A nanobody against a heavy-metal-associated domain-containing protein

The surface that this nanobody covered on its target, a heavy-metal-associated domain-containing protein from Capnocytophaga leadbetteri, consisted mostly of loops, with a few helix and strand residues. Loops often leave backbone groups free to hydrogen-bond with a partner.

Target sequence: MKTRILLWVVLSFLGLATVNAQQAPNKSKKVTFAVGGNCEQCKARIEKAAYKVKGVKSANWDIKSGNMTLIFDERKCSEADVQKAIAKVGHDAGKERADDEVYNKLHQCCLYERLP

Starting nanobody: EVQLVESGGGLVQAGGSLRLFCAASGFTFDYRRMAWLRQAPGKRREWVADIRSADYTNYADSVKDRFTISRDNAKNTVSLQMNSLKPEDTAIYFCARVYNPYTPSELTYDDAVVYWGQGTQVTVSS

The predicted pose of the binder on its target:
Amino acid sequence: MKTRILLWVVLSFLGLATVNAQQAPNKSKKVTFAVGGNCEQCKARIEKAAYKVKGVKSANWDIKSGNMTLIFDERKCSEADVQKAIAKVGHDAGKERADDEVYNKLHQCCLYERLP
Amino acid sequence: EVQLVESGGGLVQAGGSLRLFCAASGFTFDYRRMAWLRQAPGKRREWVADIRSADYTNYADSVKDRFTISRDNAKNTVSLQMNSLKPEDTAIYFCARVYNPYTPSELTYDDAVVYWGQGTQVTVSS
Repeated sequence: MKTRILLWVVLSFLGLATVNAQQAPNKSKKVTFAVGGNCEQCKARIEKAAYKVKGVKSANWDIKSGNMTLIFDERKCSEADVQKAIAKVGHDAGKERADDEVYNKLHQCCLYERLP
Repeated sequence: EVQLVESGGGLVQAGGSLRLFCAASGFTFDYRRMAWLRQAPGKRREWVADIRSADYTNYADSVKDRFTISRDNAKNTVSLQMNSLKPEDTAIYFCARVYNPYTPSELTYDDAVVYWGQGTQVTVSS
């Protein structure tokens, strides 16, 4: 009876031995975020801006949903870097808001309804 | 003044069809994302369909392949063709102008809506 109790305790301690693995940078990190836009002209501008960021592997802004699907190398850039690049060309992206002056110079059909 | 005026609601037998219309005025319609939302008695308002500029459309899973949203920019109208109606489709249907950078499922939230219409009742009897 005592030896069976000891065996159970030893197995429980062996099952608790875990190592906190450090997360390596993901060379193909996939994220999604909303980007404001209306049309194919917006899609071309948004994706072109995203691809200018070193480390971007894929950028697809879906007109229907308004979602950017981004694949990038975390060693070379961040999600925020791409969002800032998109905002610089007049398109609000995730947490990054375009400058009003840049937004207001977009073609009329590209003046999407921004968040307040 | 912005106005969204719905019409075309009514009573219909299960399996039947209705076409809703939304007349929009007081804003530049061509570039605005428009949606149909609905609210059944005692339930939260839900997104049904939305349309961006042109024909970029999204549908809730519950209505996909049965409902068709469309727009006519010359007439400033949004339409909802509803086919194969079920009792579960019974609700007040609202036309809405919605903010652009929300995903379709987020259009259920009240703060996603810029302007609401008054609504039109659709009743589907079994």

Numbering runs sequentially along each chain and follows no antibody scheme. Every structure, gain and loss described here was a computational estimate rather than a measurement.

The first design carried Asn58His in CDR2, where the asparagine lay against target Lys64 and hydrogen-bonded to its backbone. The substitution severely compromised predicted affinity. No reliable binding arrangement emerged, perhaps because a ring could not reproduce the small amide's bonding geometry.

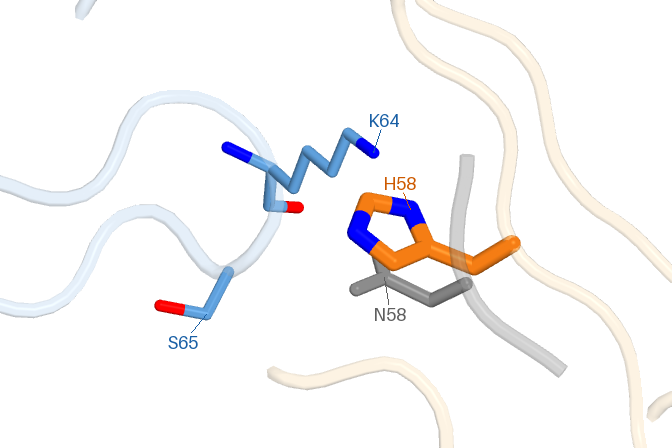
Asn58His is shown with target Lys64 and Ser65, with the old side chain gray, the new one orange and target residues blue. Dashes in these pictures mark polar contacts in a single prediction; the discussion ignores those that don't recur across predictions.

Design 2 made Pro101Phe in CDR3, replacing a proline that rested on target Leu115. Predicted binding came out far weaker than for the current lead, still the starting nanobody. The variant could not be placed with confidence, so contacts offered no explanation.

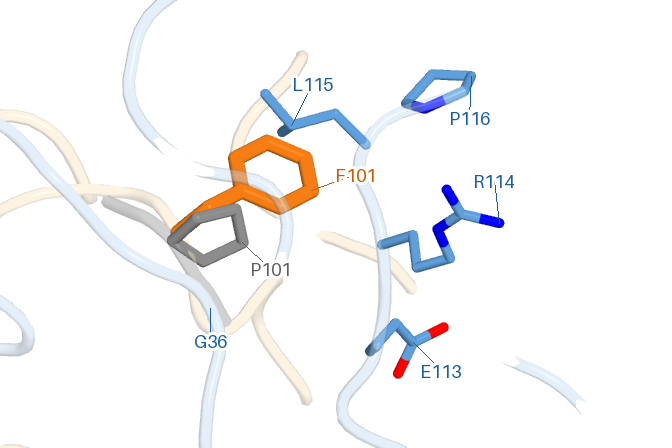
Pro101Phe is overlaid on the earlier pose near target Gly36 and Glu113 to Pro116.

Design 3 introduced Tyr31Asn in CDR1, where the tyrosine leaned on the target's helical Gln108 and Cys109. Set against the current lead, the variant was predicted to bind tighter, and it took over. Asn31 hydrogen-bonded to the backbone of target Gln108 and, through its own backbone, to target Asn38, while binder Arg32 settled against target Glu113. A smaller polar residue probably let the loop fit more closely.

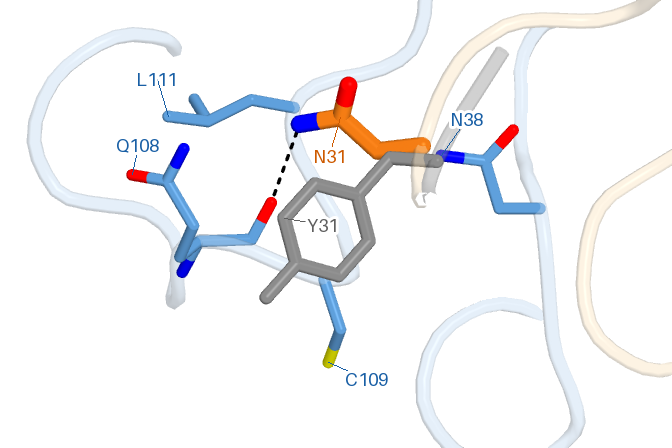
Tyr31Asn is shown with target Asn38, Gln108, Cys109 and Leu111.

Design 4 applied Pro101Phe to this new lead, again removing the proline beside target Leu115. The computed outcome for target engagement was a large loss. The complex was again uncertain, so Asn31 had not made room for this substitution on its own.

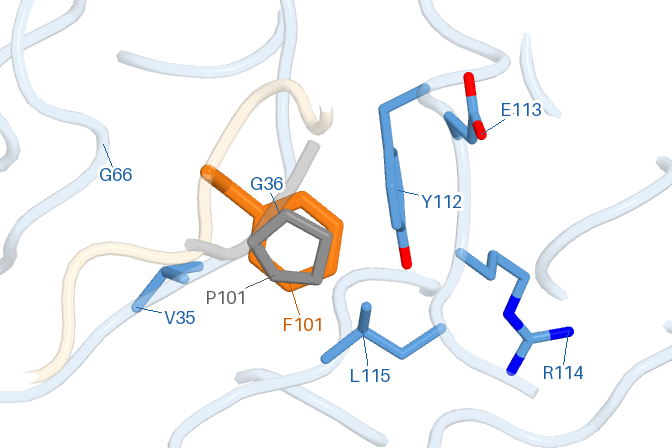
Pro101Phe is shown with target Val35, Gly36, Tyr112 and Leu115.

Design 5 combined Pro101Phe with Ser105Glu and Val113Ile, all in CDR3. The proline touched target Leu115, while the serine and valine had no lasting target contact. Taking on all three gave a predicted improvement in binding, and this became the current lead. Phe101 kept target Leu115 and also reached Ala34, Val35, Asp92, Ala93 and Gly94, whose mostly small side chains plausibly let a flat ring lie close. Binder Tyr99 and Asn100 lost their packing against target Arg114 and Glu113, respectively. Since phenylalanine alone had failed, one or both companions mattered. Neither held the target steadily, so they may have acted through the loop's shape.

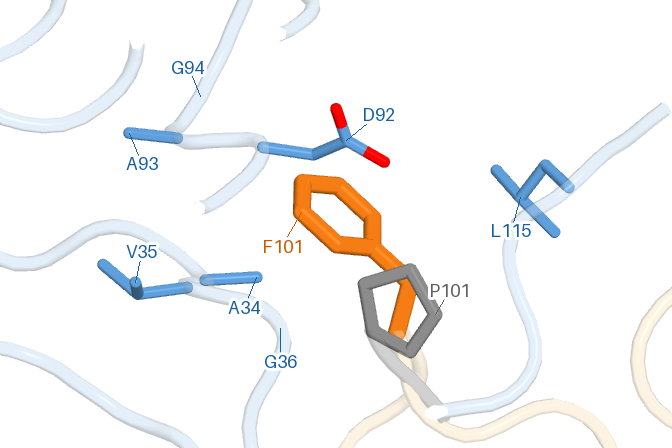
Pro101Phe is shown with target Ala34 to Gly36, Asp92 to Gly94 and Leu115.

Design 6 paired Tyr109Leu with Ala112Gly, at CDR3 positions lacking any persistent target contact. With the current lead as the baseline, the pair sharply lowered predicted affinity. No dependable complex emerged, and the earlier contacts did not explain why.

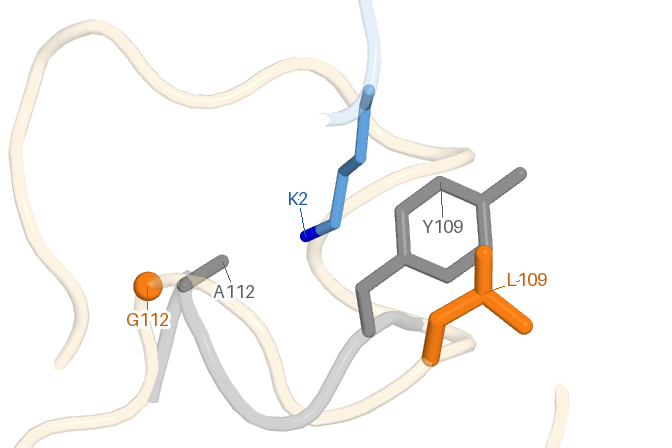
Tyr109Leu and Ala112Gly are overlaid on the earlier pose with target Lys2.

Design 7 carried Arg32Tyr, Ala112Glu and Val114His. Arg32 in CDR1 lay along target Glu113 and formed a salt bridge with it, Val114 grazed the same glutamate, and Ala112 had no regular partner. The substitutions badly compromised modelled affinity, and the binder's placement became unclear. Removing a positive charge while adding a negative one may have disfavored this acidic spot, though no single change could be blamed.

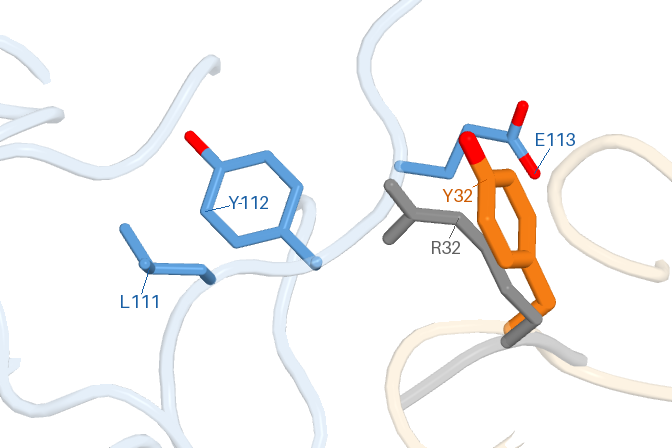
Arg32Tyr is overlaid on the earlier pose near target Leu111, Tyr112 and Glu113.

Design 8 made Arg52Lys in CDR2, where the arginine hydrogen-bonded to the backbone of target Gly37, Ile63, Lys64 and Ser65. Computed binding came out far weaker than for the current lead. Lysine kept only the bonds to Gly37 and Ile63. Charge was preserved, so the likely difference was arginine's broad guanidinium group, which can reach more widely spaced carbonyls than an amine can.

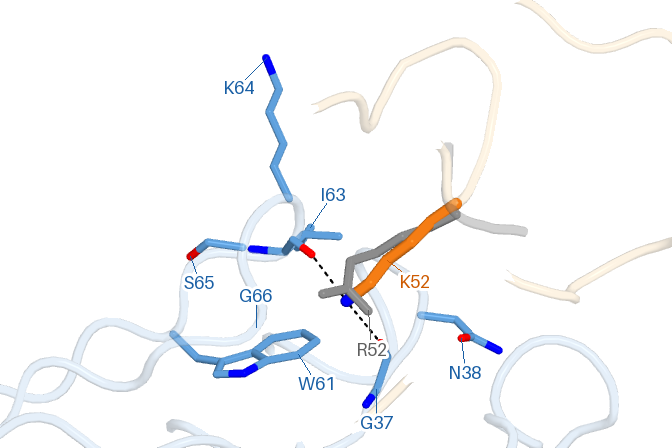
Arg52Lys is shown with target Gly37, Asn38 and Ile63 to Gly66.

Design 9 joined the reversion Asn31Tyr to Val114Leu. In the current lead, Asn31 bonded to the backbone of target Leu111, and Val114 brushed target Glu113. Versus that lead, the variant was predicted to bind much more weakly. Tyr31 touched target Cys109 but lacked the hydrogen bond, and binder Leu114 and Asn100 pressed on target Glu113 while Arg32 lost its packing there. This agreed with the earlier preference for asparagine, although the leucine may have contributed.

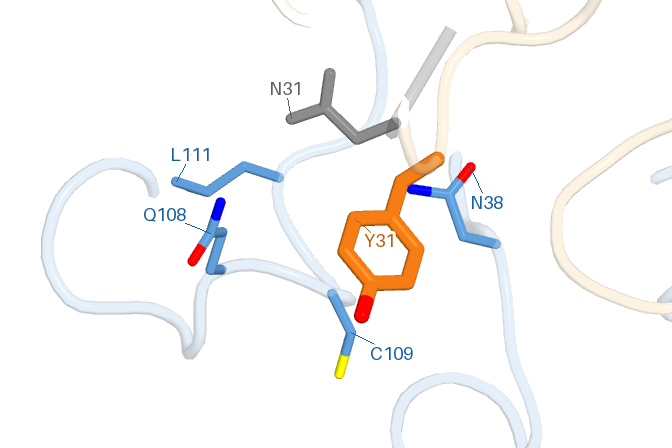
Asn31Tyr is shown with target Asn38, Gln108, Cys109 and Leu111.

Design 10 made Arg32Leu alone, replacing a side chain that lay against target Glu113 and paired with its charge. The predicted outcome for engagement was a heavy loss, with no trustworthy pose. Leucine, like the tyrosine before it, could form no salt bridge, which probably mattered.

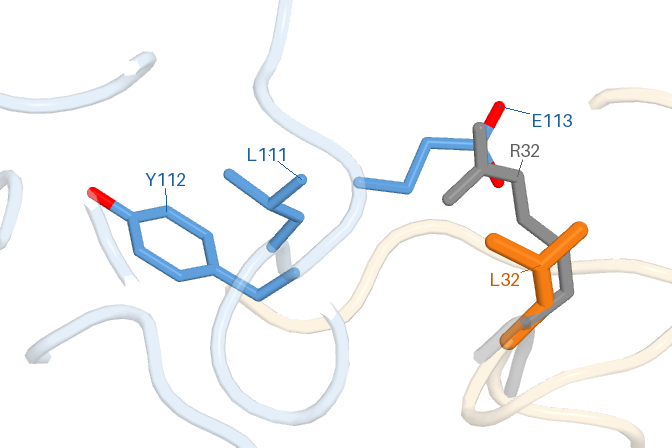
Arg32Leu is overlaid on the earlier pose near target Leu111, Tyr112 and Glu113.

Design 11 combined Asp55Gly in CDR2 with Tyr109Gly in CDR3, where neither old residue consistently touched the target. Taking on both improved predicted binding, and the design became the current lead. The glycines made no lasting contacts either, but Asn31 regained its backbone bond to target Asn38, and Arg52 nestled against target Ile63 and Lys64 while losing its bond to Gly37. Glycine's flexibility may have let the loops settle, though the two effects were not separated.

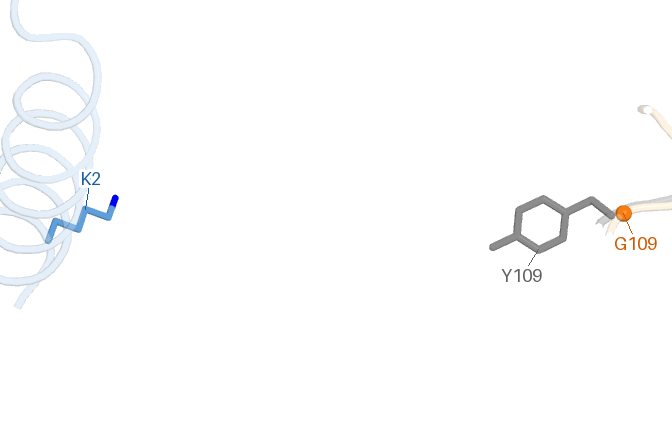
Tyr109Gly is shown with target Lys2.

Design 12 carried Thr28His, Asn58Gln and Tyr99Leu, one in each CDR. Thr28 skimmed target Gln108, Asn58 held the backbone of target Lys64, and Tyr99 lay along the target's end, from Glu113 to Pro116. Relative to the current lead, the set greatly lowered expected affinity and left the complex ill-defined. A longer amide at 58 or the missing ring at 99 could have been responsible.

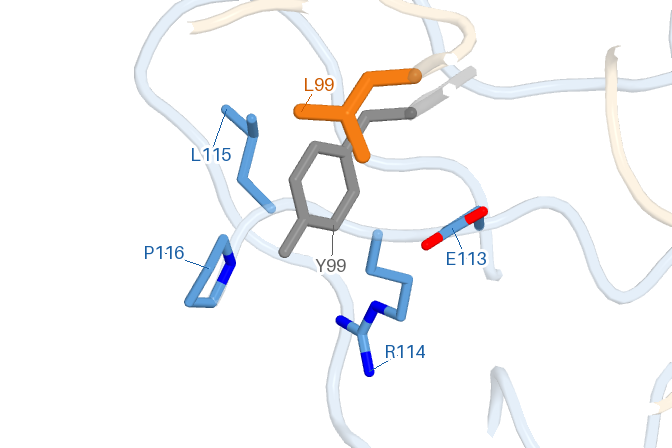
Tyr99Leu is shown with target Glu113 to Pro116.

Design 13 made Asn31His, Arg32Lys and Arg97Lys. Asn31 contacted target Asn38, Gln108 and Cys109, both arginines formed salt bridges with target Glu113, and Arg32 also bonded to the backbone of target Leu111. The substitutions strongly compromised predicted affinity. Both lysines kept their salt bridges, but the bonds to the target backbone at Gln108 and Leu111 disappeared, as did binder Ala54's contact with target Cys39. Retaining charge was apparently insufficient.

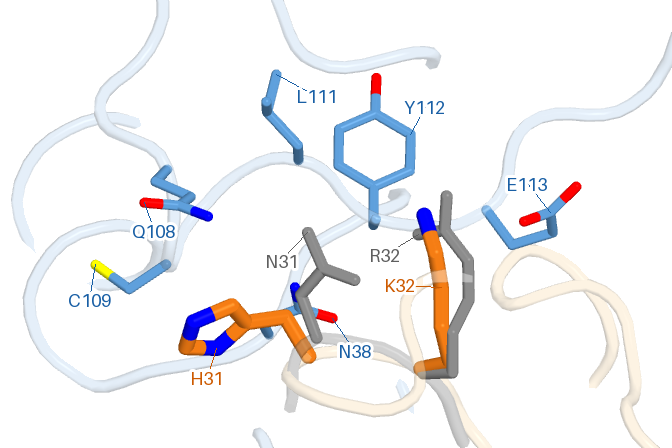
Asn31His and Arg32Lys are shown with target Asn38, Gln108, Cys109, Leu111 and Glu113.

Design 14 altered CDR3 with Tyr99Gln, Asn100Trp and Phe101Leu. The two rings covered the target's end and the patch around its Val35, while Asn100 hydrogen-bonded to target Gly37, Asn38 and Glu113. Modelled binding came out far weaker than for the current lead, without a convincing pose. Tryptophan may have crowded a polar site just as the flanking aromatic contacts were removed.

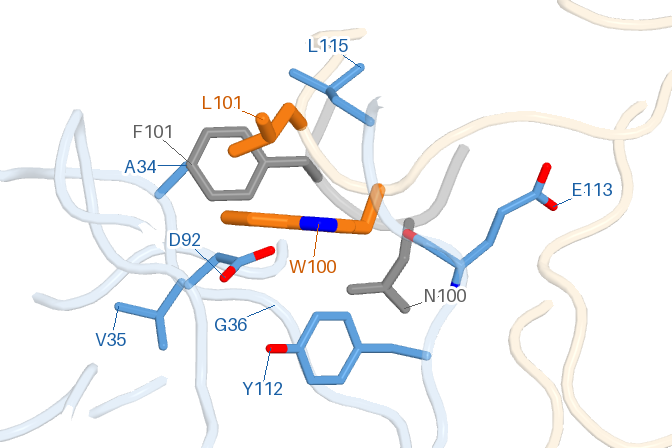
Asn100Trp and Phe101Leu are shown with target Ala34 to Gly36, Tyr112, Glu113 and Leu115.

Design 15 made Arg97Asn in CDR3, where the arginine formed a salt bridge with target Glu113. Compared with the current lead, the variant was expected to bind far more weakly. Asn97 still hydrogen-bonded to that glutamate, but binder Asn31, Arg32 and Asn100 lost bonds to target Asn38, Leu111 and Glu113, respectively, even as Arg52 regained target Gly37. The long, charged side chain probably helped keep its neighbors aligned.

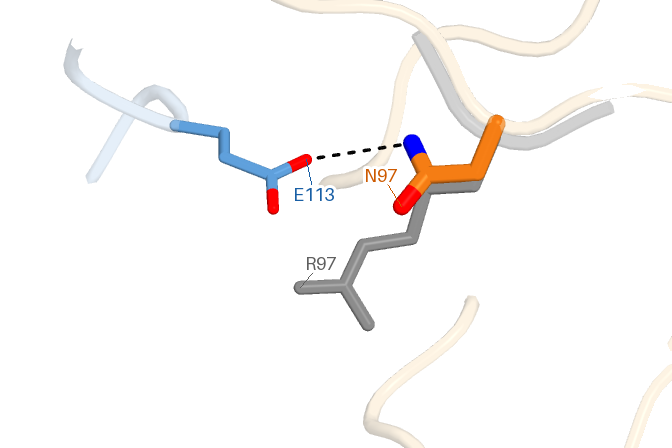
Arg97Asn is shown with target Glu113.

Design 16 combined Tyr56Leu, Phe101Tyr and Val114Leu. Tyr56 in CDR2 hydrogen-bonded to target Glu40 and rested on Ile63 and Lys64, Phe101 covered the patch around target Val35, and Val114 touched target Glu113. The computed outcome for engagement was a steep loss, and no clear complex emerged. Removing a bonding hydroxyl at 56, burying a new one at 101 and adding bulk at 114 were all possible causes.

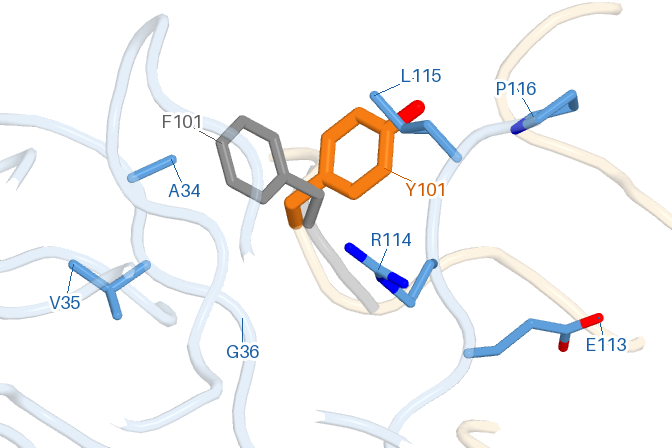
Phe101Tyr is overlaid on the earlier pose near target Ala34 to Gly36 and Glu113 to Pro116.

Design 17 paired Arg32Tyr with Arg52His. Arg32 held target Leu111 and Glu113, and Arg52 held the target backbone from Ile63 to Ser65. Taking on both produced a large predicted loss of binding, with the binder's position unresolved. Presumably neither ring could match arginine's reach and charge.

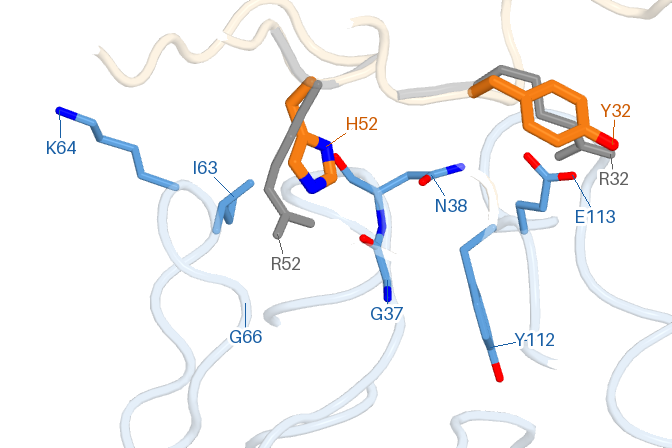
Arg52His and Arg32Tyr are overlaid on the earlier pose near target Gly37, Ile63, Lys64 and Glu113.

The best design overall was design 11, predicted to bind far better than the start. It carried Tyr31Asn, Asp55Gly, Pro101Phe, Ser105Glu, Tyr109Gly and Val113Ile.

Final nanobody: EVQLVESGGGLVQAGGSLRLFCAASGFTFDNRRMAWLRQAPGKRREWVADIRSAGYTNYADSVKDRFTISRDNAKNTVSLQMNSLKPEDTAIYFCARVYNFYTPEELTGDDAIVYWGQGTQVTVSS

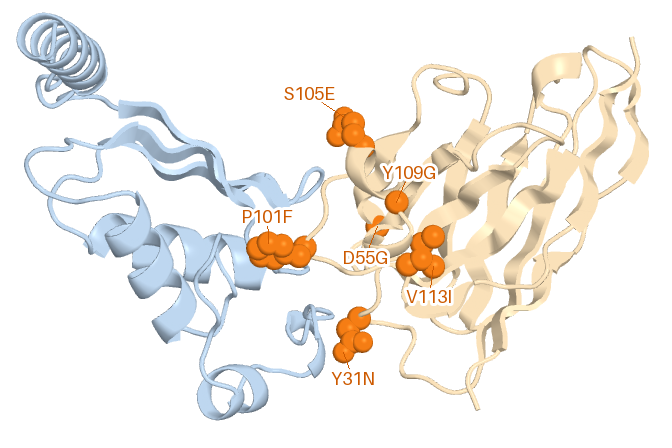
The final complex is shown with the target pale blue, the binder pale orange and side chains that differ from the start as orange spheres.

The predictions favored a binder that met target Glu113 with arginines at 32 and 97, and the target backbone from Ile63 to Ser65 with another arginine at 52. They preferred a small hydrogen-bonding asparagine to tyrosine at 31. Phenylalanine at 101 was favored only alongside the binder's Glu105 and Ile113, and glycines at 55 and 109 were favored as a pair, so positions without steady target contact also counted. The binder's Tyr56 and Tyr99 supplied aromatic packing and its Asn58 and Asn100 supplied short amides for hydrogen bonds, although of these four only Asn58 was varied alone. The predictions argued against replacing the interface arginines, even with lysine, against enlarging the interface asparagines, and against judging a loop substitution apart from the rest of its loop.